# Side-chain replacements in an antibody Fv against a Pseudoalteromonas STAS domain-containing protein

Target, a STAS domain-containing protein from Pseudoalteromonas: MKFINKYGQVSLQCEQNIIIADFSGNVNASLVSAFANSLLTQVAQFANKPWGYISNSQTLLAATPQAEQQLTLLTSAMVHKGCIASAYIFDSSIVINQMQRILDNAGLNMDIRPCLFNSLAQAKAFVNKTMTEKAMQLLCMQKSQA

Starting Fv: VH: QVQLQQSGAELVKPGASVKLSCKASGYTFTNSLIYWVKQRPGQGLEWIGEILPFTGFTNFNEKFKSKATLTVDKSSSTAYMQLSSLTSEDSAVYYCTRDDESDYWGQGTLVTVSA VL: DIQMTQSPASLSVSVGETVTITCRASENIGNFLAWYQQKQGKSPQLLVYAASKLDDGVPSRFSGSGSGTQYSLKINSLQSEDFGSYYCQHDYSYPYTFGGGTKLEIK

The two are predicted to dock like this:
């Protein structure tokens, strides 16, 4: 799935239970709205089962303040709908700072720096490891409650 | 080649509704937002709102939120705008346009509201 | 809503002259600005996007510039086909408002 406007574009891929987004250029509210609606349609297919997210967005330059607000709402919705691991590939310090604000404003007590990577392969390894560890924690909780 | 073909001119009475169409061809209809724009004679351009054909999701200029309804038919690659409770203020040319790397505009549809 | 103040409202010029049209936004729009040309009886056509990038097929005599709240469209060595109306539009935040337009007329 791919959306384009005059300023930027975004594509969305799904590999098993990992959603991979690739933003490029400059991002306004229209591009985020298109992305968010497509993402949440895909997430509904997971039926609240755990999934992971990767933003593979090396050529993303910046988002408008309104787009950042929409991404904050989207981030909160993603977590409520079963996103348990995320990783980010950004080259822009503006984008890194924006994503940290998004995490903060979504109410996630989370530092972005341990989730930043230089390649999709590294991001996938991190997300898969994180999801495996959280699945093992859930299994231990179920046994202790049984 | 990209084309946006709009429906023909409308002459309507105050208080009625009208539904305008915008048929897209020459590109992947679901990949780009469709904007709707109003142009009154001697007045500038006003952005009405947008629709994402993939999901049917819409965003509106608040001024037009109660006036306009945007829909799509993906099977025919056609976007629609319905204008309700028409007044003389709604007499204008209405354009559809694709927001993409290289946008295209429809030829416009003249709506005339007269008693 | 962000207001777009465009000037001049009209301009009478001769072929070969250089023209500058300005657009002022009521707040910073981060180069989310487009310029459109509308010839008499036709739909608008994109000239410039992202403040300074020419759309495909637009002659190099057109250029866009500016940042923040102040933007300009320049037409070097005006040609007879350049007469018509010009509009700026921002798409920084909803709603995506247009400037009031500049009518460019032959002198």
């Amino acid at each position: 799935m791919k959306f384009i406007n005059k300023y930027g574009q975004v594509s969305l891929q799904c590999e098993q239970n990992i959603i991979i987004a690739d933003f490029s250029g400059n991002v306004n509210a229209s591009l985020v709205s298109a992305f968010a609606n497509s993402l949440l349609t895909q997430v509904a297919q997971f039926a609240n089962k755990p999934w992971g997210y990767i933003s593979n967005s090396q050529t993303l330059l910046a988002a408008t303040p309104q787009a950042e607000q929409q991404l904050t709402l989207l981030t909160s919705a993603m977590v409520h709908k079963g996103c348990i691991a995320s990783a980010y590939i950004f080259d822009s310090s503006i984008v890194i700072n924006q994503m940290q604000r998004i995490l903060d404003n979504a109410g996630l007590n989370m530092d972005i720096r341990p989730c930043l990577f230089n390649s999709l392969a590294q991001a996938k390894a991190f997300v898969n490891k994180t999801m495996t560890e959280k699945a093992m924690q859930l299994l231990c909780m179920q046994k202790s409650q049984a | 080649q990209v084309q946006l073909q709009q429906s023909g001119a409308e002459l309507v009475k105050p208080g009625a509704s009208v539904k305008l169409s915008c048929k897209a061809s020459g590109y992947t209809f679901t990949n780009s937002l469709i904007y709707w724009v109003k142009q009154r004679p001697g007045q500038g351009l006003e952005w009405i709102g947008e629709i994402l054909p993939f999901t049917g999701f819409t965003n509106f200029n608040e001024k037009f939120k109660s006036k306009a309804t945007l829909t799509v038919d993906k099977s025919s690659s056609t976007a629609y705008m319905q204008l309700s409770s028409l007044t003389s203020e709604d007499s204008a040319v209405y354009y559809c346009t694709r927001d993409d790397e290289s946008d295209y505009w429809g030829q416009g549809t003249l709506v005339t509201v007269s008693a | 809503d962000i207001q777009m103040t465009q000037s001049p409202a009209s301009l009478s010029v001769s072929v070969g002259e250089t023209v500058t049209i300005t657009c002022r936004a009521s707040e910073n729009i981060g180069n989310f600005l487009a310029w459109y040309q509308q010839k008499q009886g036709k739909s608008p056509q994109l000239l410039v996007y992202a403040a300074s990038k020419l759309d495909d097929g637009v002659p190099s005599r057109f250029s866009g510039s500016g940042s923040g709240t102040q933007y300009s469209l320049k037409i070097n060595s005006l040609q007879s086909e350049d007469f018509g109306s010009y509009y700026c539009q921002h798409d920084y935040s909803y709603p995506y408002t247009f400037g009031g337009g500049t009518k460019l007329e032959i002198k």

The site spans the target's N-terminal strand and adjoining loop (M1 to Y7), a loop and helix (N26 to S38), and a patch from T64 to Q66. Antibody residues are marked HC (heavy chain) or LC (light chain) and numbered sequentially along each chain; unmarked residues belong to the target.

All structures and binding effects are computed estimates that await experimental testing. Each step modifies the template, the best design so far.

## 1. LC position 94

In silico, replacing Y with F at LC position 94 (CDR-L3) leaves affinity on par with the template. Hydrogen bonds to S30 disappear with the hydroxyl, but the ring still lies against A29 and adds contact with Q66, whose hydrogen bond to the LC backbone persists. The hydroxyl appears dispensable, and the template is unchanged.

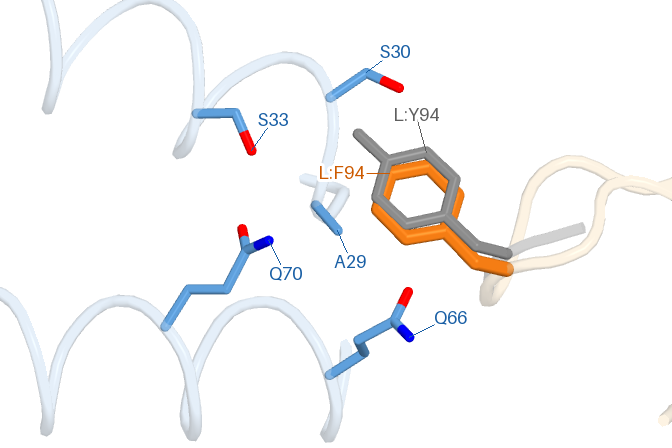
Y to F at LC position 94 near A29, S30 and Q66, with the old side chain gray, the new one orange and target residues blue. Dashes in these pictures mark polar contacts in a single prediction; a bond that most other predictions lack is treated as absent in the text.

## 2. LC positions 91 and 92

For the variant with D to L at LC position 91 and Y to F at LC position 92 (both CDR-L3), predicted affinity declines sharply. LC D91 hydrogen-bonds to Y7 and, through its backbone, to N28, whereas leucine only grazes Y7. LC F92 keeps P65 but loses T64. A hydrophobic side chain probably suits the polar surroundings of LC position 91 poorly, although neither replacement is tested alone.

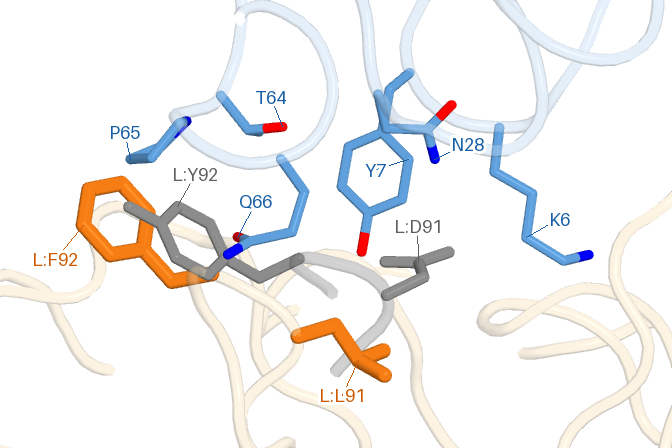
D to L at LC position 91 and Y to F at LC position 92, with Y7, N28, T64 and P65.

## 3. HC position 100

Introduced into the template, D to G at HC position 100 (CDR-H3) produces a predicted gain in binding. The aspartate makes only marginal contact with I4, N5 and K6, while glycine forms a main-chain hydrogen bond with the K6 backbone. Glycine's small size and flexibility may let the loop approach more closely. This variant becomes the template.

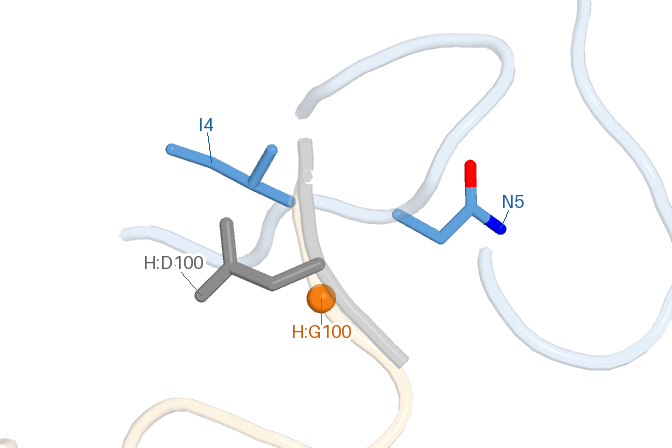
D to G at HC position 100, with I4 and N5.

## 4. LC positions 32 and 49

With F to V at LC position 32 (CDR-L1) and Y to P at LC position 49 (framework), the modeled interaction loses strength against the template. LC F32 spans Y7, N26, V27, N28 and T64, but valine reaches only Y7. Proline retains the tyrosine's contact with K6. The shrunken contact surface is a plausible cause, though proline could also strain the framework. Neither replacement is kept.

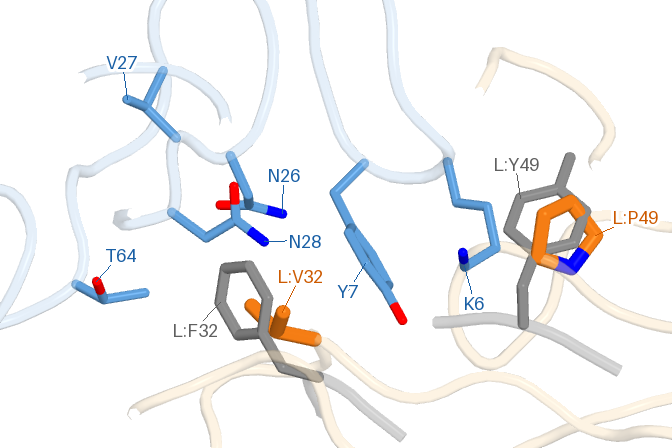
F to V at LC position 32 and Y to P at LC position 49, with K6, Y7, N26 to N28 and T64.

## 5. LC position 49

With Y to F at LC position 49, predicted binding holds steady. Either ring rests against K6, suggesting that this contact does not need the hydroxyl. The template retains tyrosine.

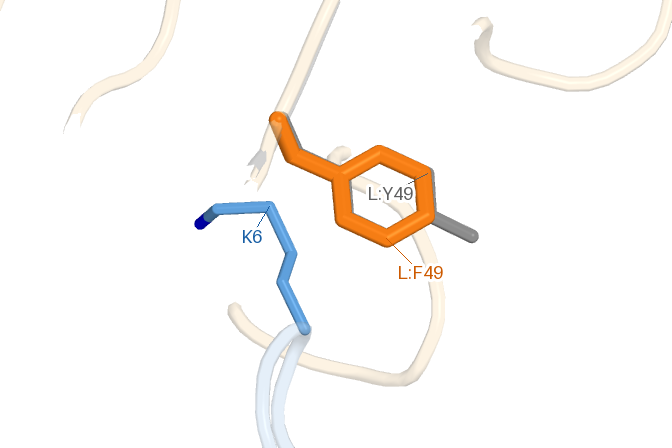
Y to F at LC position 49, beside K6.

## 6. HC position 102 and LC position 32

In silico, combining S to T at HC position 102 (CDR-H3) with F to Y at LC position 32 gives about the same affinity as the template. Neither HC residue engages the target consistently. LC Y32 keeps Y7, N28 and T64 while giving up N26 and V27, and LC Y94 gains a hydrogen bond to S33. Another aromatic ring seems tolerated here, but the pair is not adopted.

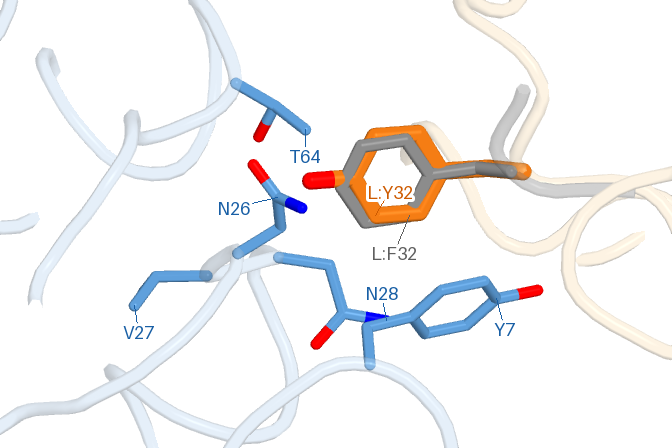
F to Y at LC position 32, with Y7, N26 to N28 and T64.

## 7. HC position 103 and LC position 32

For D to Y at HC position 103 (CDR-H3) together with F to Y at LC position 32, computed affinity holds steady. LC Y32 behaves as in step 6. HC Y103 gives up the aspartate's salt bridge with K6 and scarcely reaches that residue. Meanwhile, HC D99 gains a hydrogen bond to the K6 backbone and HC E101 contacts I4, which may compensate. The template stays the same.

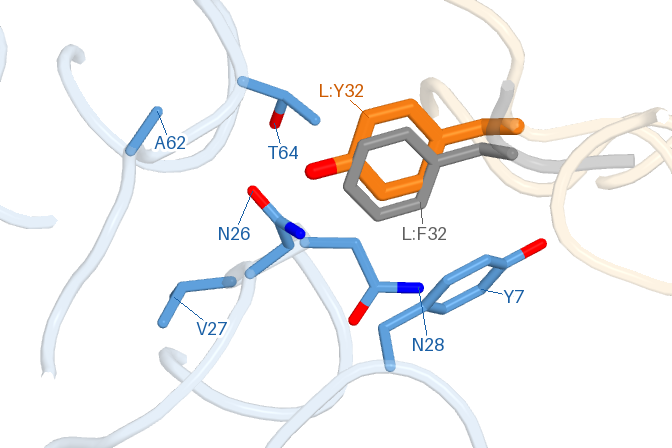
F to Y at LC position 32, shown with Y7, N28, A62 and T64.

## 8. HC position 54 and LC position 92

Introduced together, F to V at HC position 54 (CDR-H2) and Y to Q at LC position 92 produce a large predicted loss in binding. HC V54 touches F3 instead of M1 and S38. LC Q92 stays against T64, adding a backbone hydrogen bond, but loses P65. Removing aromatic surface at both ends of the site probably outweighs that bond, although the individual costs are unresolved.

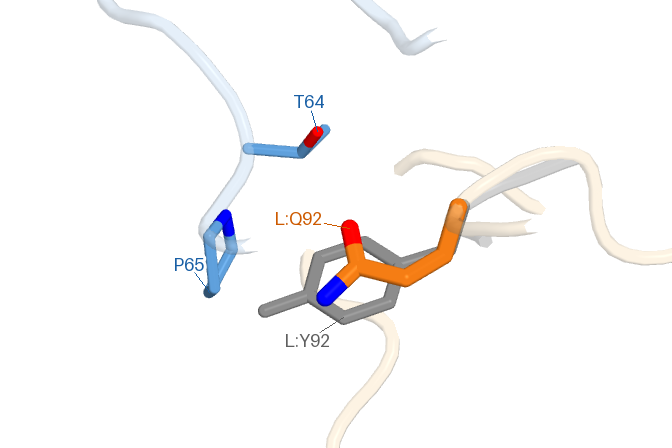
Y to Q at LC position 92, with T64 and P65.

## 9. HC positions 100 and 101

The variant with G to Y at HC position 100 and E to L at HC position 101 (both CDR-H3) is predicted to interact more weakly than the template. Tyrosine contacts I4, and leucine meets I4 and K6, which the glutamate only brushes. However, the backbone hydrogen bond between HC G100 and K6 is lost. As in step 3, main-chain pairing seems more valuable here than side-chain bulk.

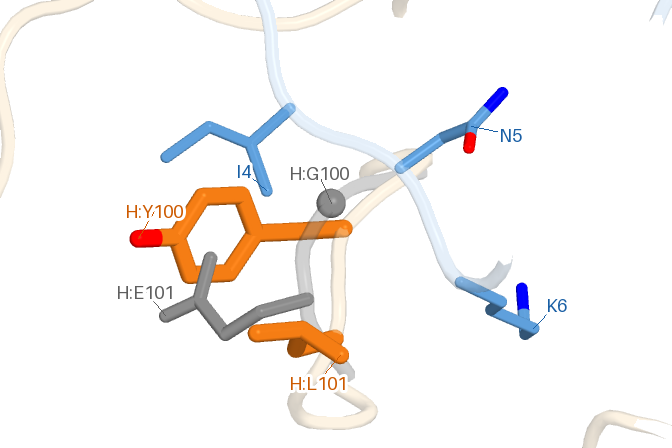
G to Y at HC position 100 and E to L at HC position 101, with I4, N5 and K6.

## 10. LC positions 32 and 96

With F to S at LC position 32 and Y to V at LC position 96 (CDR-L3), predicted binding weakens greatly. The pair removes both the ring spanning Y7 to T64 and the tyrosine that hydrogen-bonds to the side chain and backbone of S30. The variant cannot be placed reliably on the target, so its contacts are unknown, and either loss could be responsible.

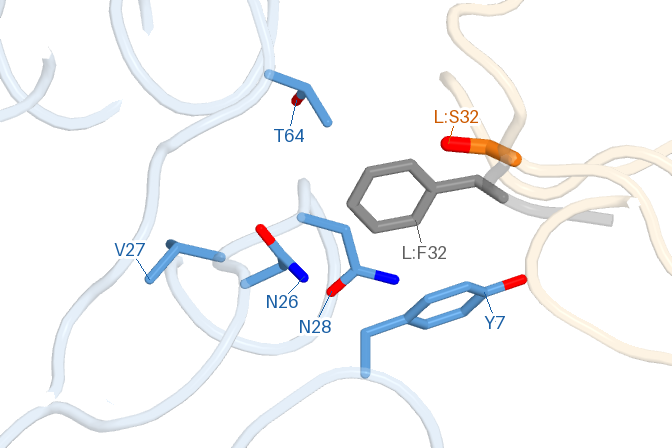
F to S at LC position 32, with Y7, N26 to N28 and T64.

## 11. LC positions 50 and 94

In silico, affinity declines with A to V at LC position 50 (CDR-L2) and Y to H at LC position 94. Valine contacts Y7 just as alanine does. Histidine keeps A29 and the backbone hydrogen bond to Q66, and trades packing against Q66 for a hydrogen bond to S30. These contacts do not clearly explain the decline, and the pair is dropped.

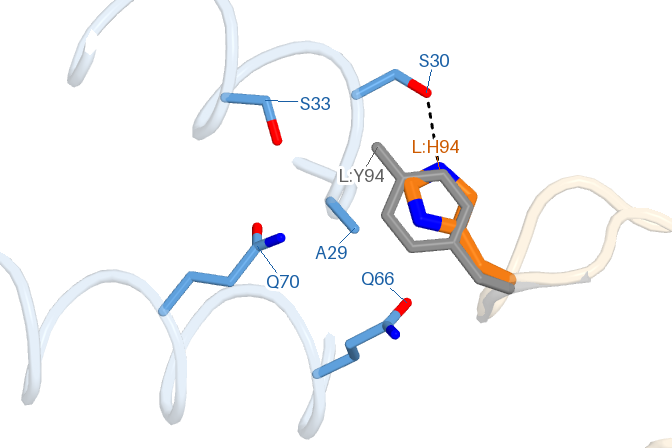
Y to H at LC position 94, with A29, S30, S33 and Q66.

## 12. LC positions 33 and 94

For the variant with L to F at LC position 33 (CDR-L1) and Y to F at LC position 94, predicted affinity improves. LC L33 has little contact with Y7 in this template, whereas LC F33 hydrogen-bonds to it through the backbone. LC F94 preserves the contacts with A29 and Q66, and LC Y96 gains a hydrogen bond to N28. LC F94 alone is neutral in step 1, which points toward LC F33, perhaps through repositioning of the loop, but that comparison uses an earlier template. Both replacements are carried forward.

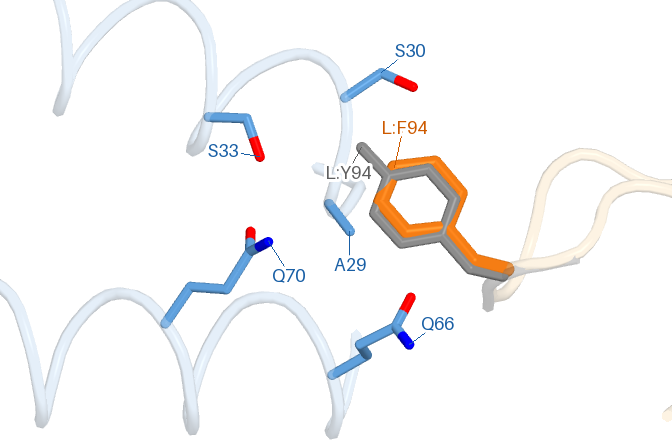
Y to F at LC position 94, shown with A29, S30, Q66 and Q70.

## 13. HC position 59

Introduced into the template, N to F at HC position 59 (CDR-H2) produces a predicted loss in binding. The asparagine hydrogen-bonds to S33, while phenylalanine finds no stable contact. This helical serine apparently favors a polar partner, and asparagine stays.

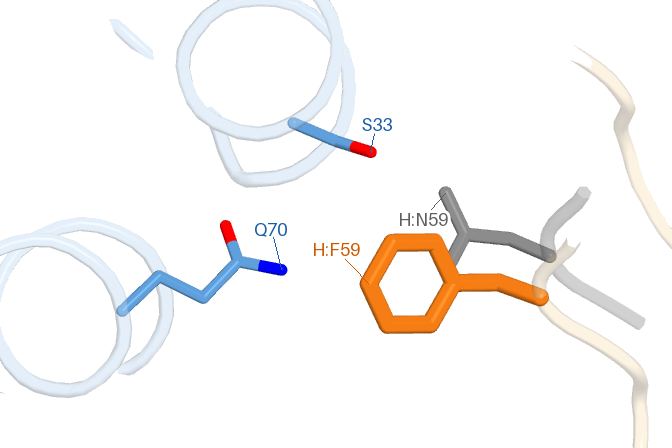
N to F at HC position 59, with S33 and Q70.

## 14. HC position 52 and LC position 32

With L to Q at HC position 52 (CDR-H2) and F to N at LC position 32, the modeled interaction loses much of its strength. Glutamine keeps contact with F3 and A34, though it is a polar match for nonpolar partners. LC N32 only skims Y7, N28 and T64. Every non-aromatic residue tried at LC position 32 accompanies a predicted decline, suggesting that the ring matters, although each comes with a second replacement.

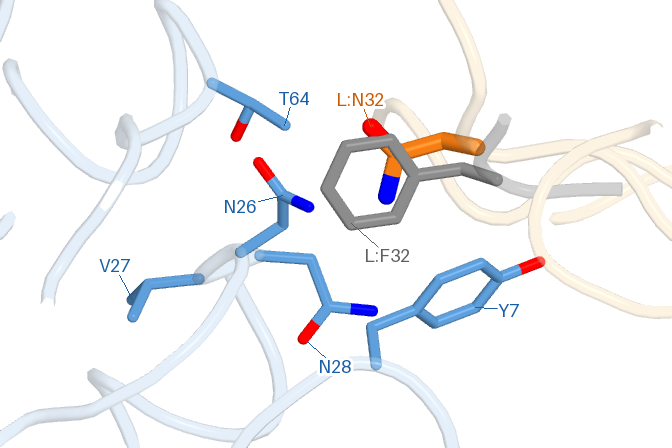
F to N at LC position 32, with Y7, N26 to N28 and T64.

## 15. HC positions 33 and 99

With L to Q at HC position 33 (CDR-H1) and D to Y at HC position 99 (CDR-H3), predicted binding improves. Glutamine keeps contact with S30 and adds a hydrogen bond to its backbone. Tyrosine gives up a salt bridge with K6 but retains N5, reaches S30 and hydrogen-bonds to N28, which LC Y96 releases. HC N31 and HC S32 also gain hydrogen bonds to the I4 backbone. The added polar contacts plausibly outweigh the losses, though neither replacement can be credited alone. Both enter the template.

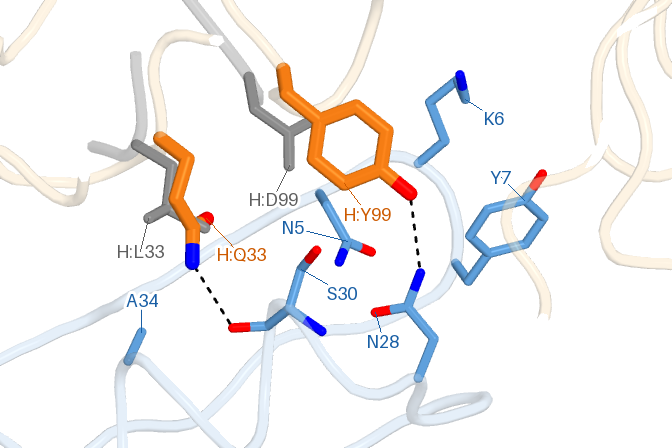
L to Q at HC position 33 and D to Y at HC position 99, with N5, K6, N28 and S30.

## 16. HC position 54

In silico, F to L at HC position 54 leaves affinity on par with the template. Leucine keeps M1 and F3 and loses S38, so a sizable aliphatic side chain appears sufficient for this hydrophobic patch. The template retains phenylalanine.

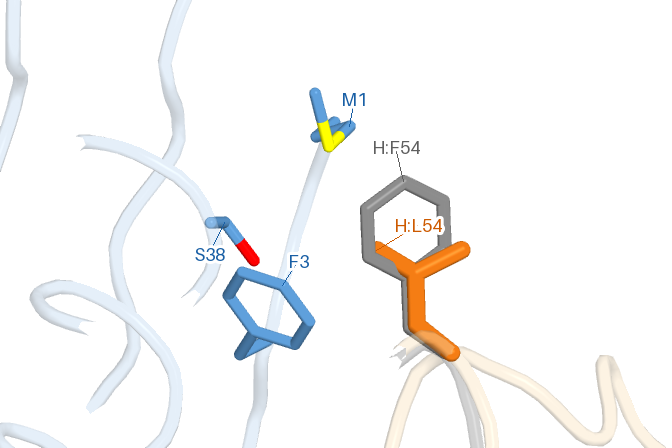
F to L at HC position 54, with M1, F3 and S38.

## Final design and target preferences

The best design comes from step 15 and carries HC Q33, HC Y99, HC G100, LC F33 and LC F94. Its interface is modeled with confidence, and it is predicted to bind far better than the starting Fv.

Final Fv: VH: QVQLQQSGAELVKPGASVKLSCKASGYTFTNSQIYWVKQRPGQGLEWIGEILPFTGFTNFNEKFKSKATLTVDKSSSTAYMQLSSLTSEDSAVYYCTRYGESDYWGQGTLVTVSA VL: DIQMTQSPASLSVSVGETVTITCRASENIGNFFAWYQQKQGKSPQLLVYAASKLDDGVPSRFSGSGSGTQYSLKINSLQSEDFGSYYCQHDYSFPYTFGGGTKLEIK

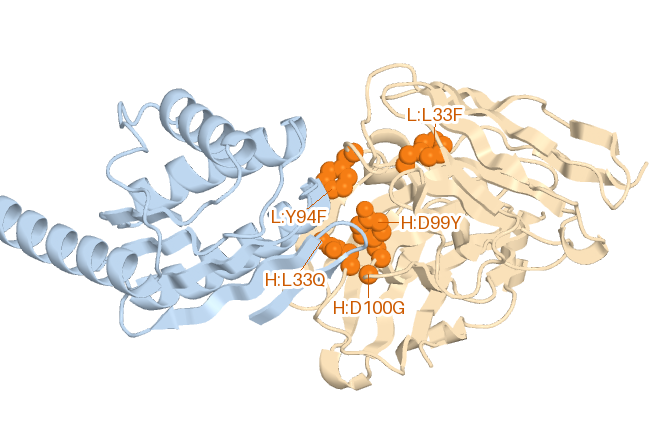
The final complex, with the target pale blue, the Fv pale orange and side chains that differ from the start as orange spheres.

Along I4 to Y7, the predictions favor hydrogen bonds involving the backbone, with glycine at HC position 100 and an acidic LC D91, which engages Y7 and, in the final model, K6. Around N28, S30 and S33, they favor hydrogen-bonding side chains: HC Q33, HC E50, HC N59, HC Y99 and LC Y96.

They also favor an aromatic ring at LC position 32 across Y7, N28 and T64, tyrosine at LC position 92 against T64 and P65, and sizable hydrophobic residues at HC positions 52 and 54 around M1, F3 and A34. Phenylalanine is favored at LC position 33, while the hydroxyls at LC positions 49 and 94 appear optional.

The predictions disfavor phenylalanine at HC position 59. On evidence from paired replacements, they also argue against bulk at HC position 100, non-aromatic residues at LC position 32, and aliphatic residues in place of LC D91 or LC Y96.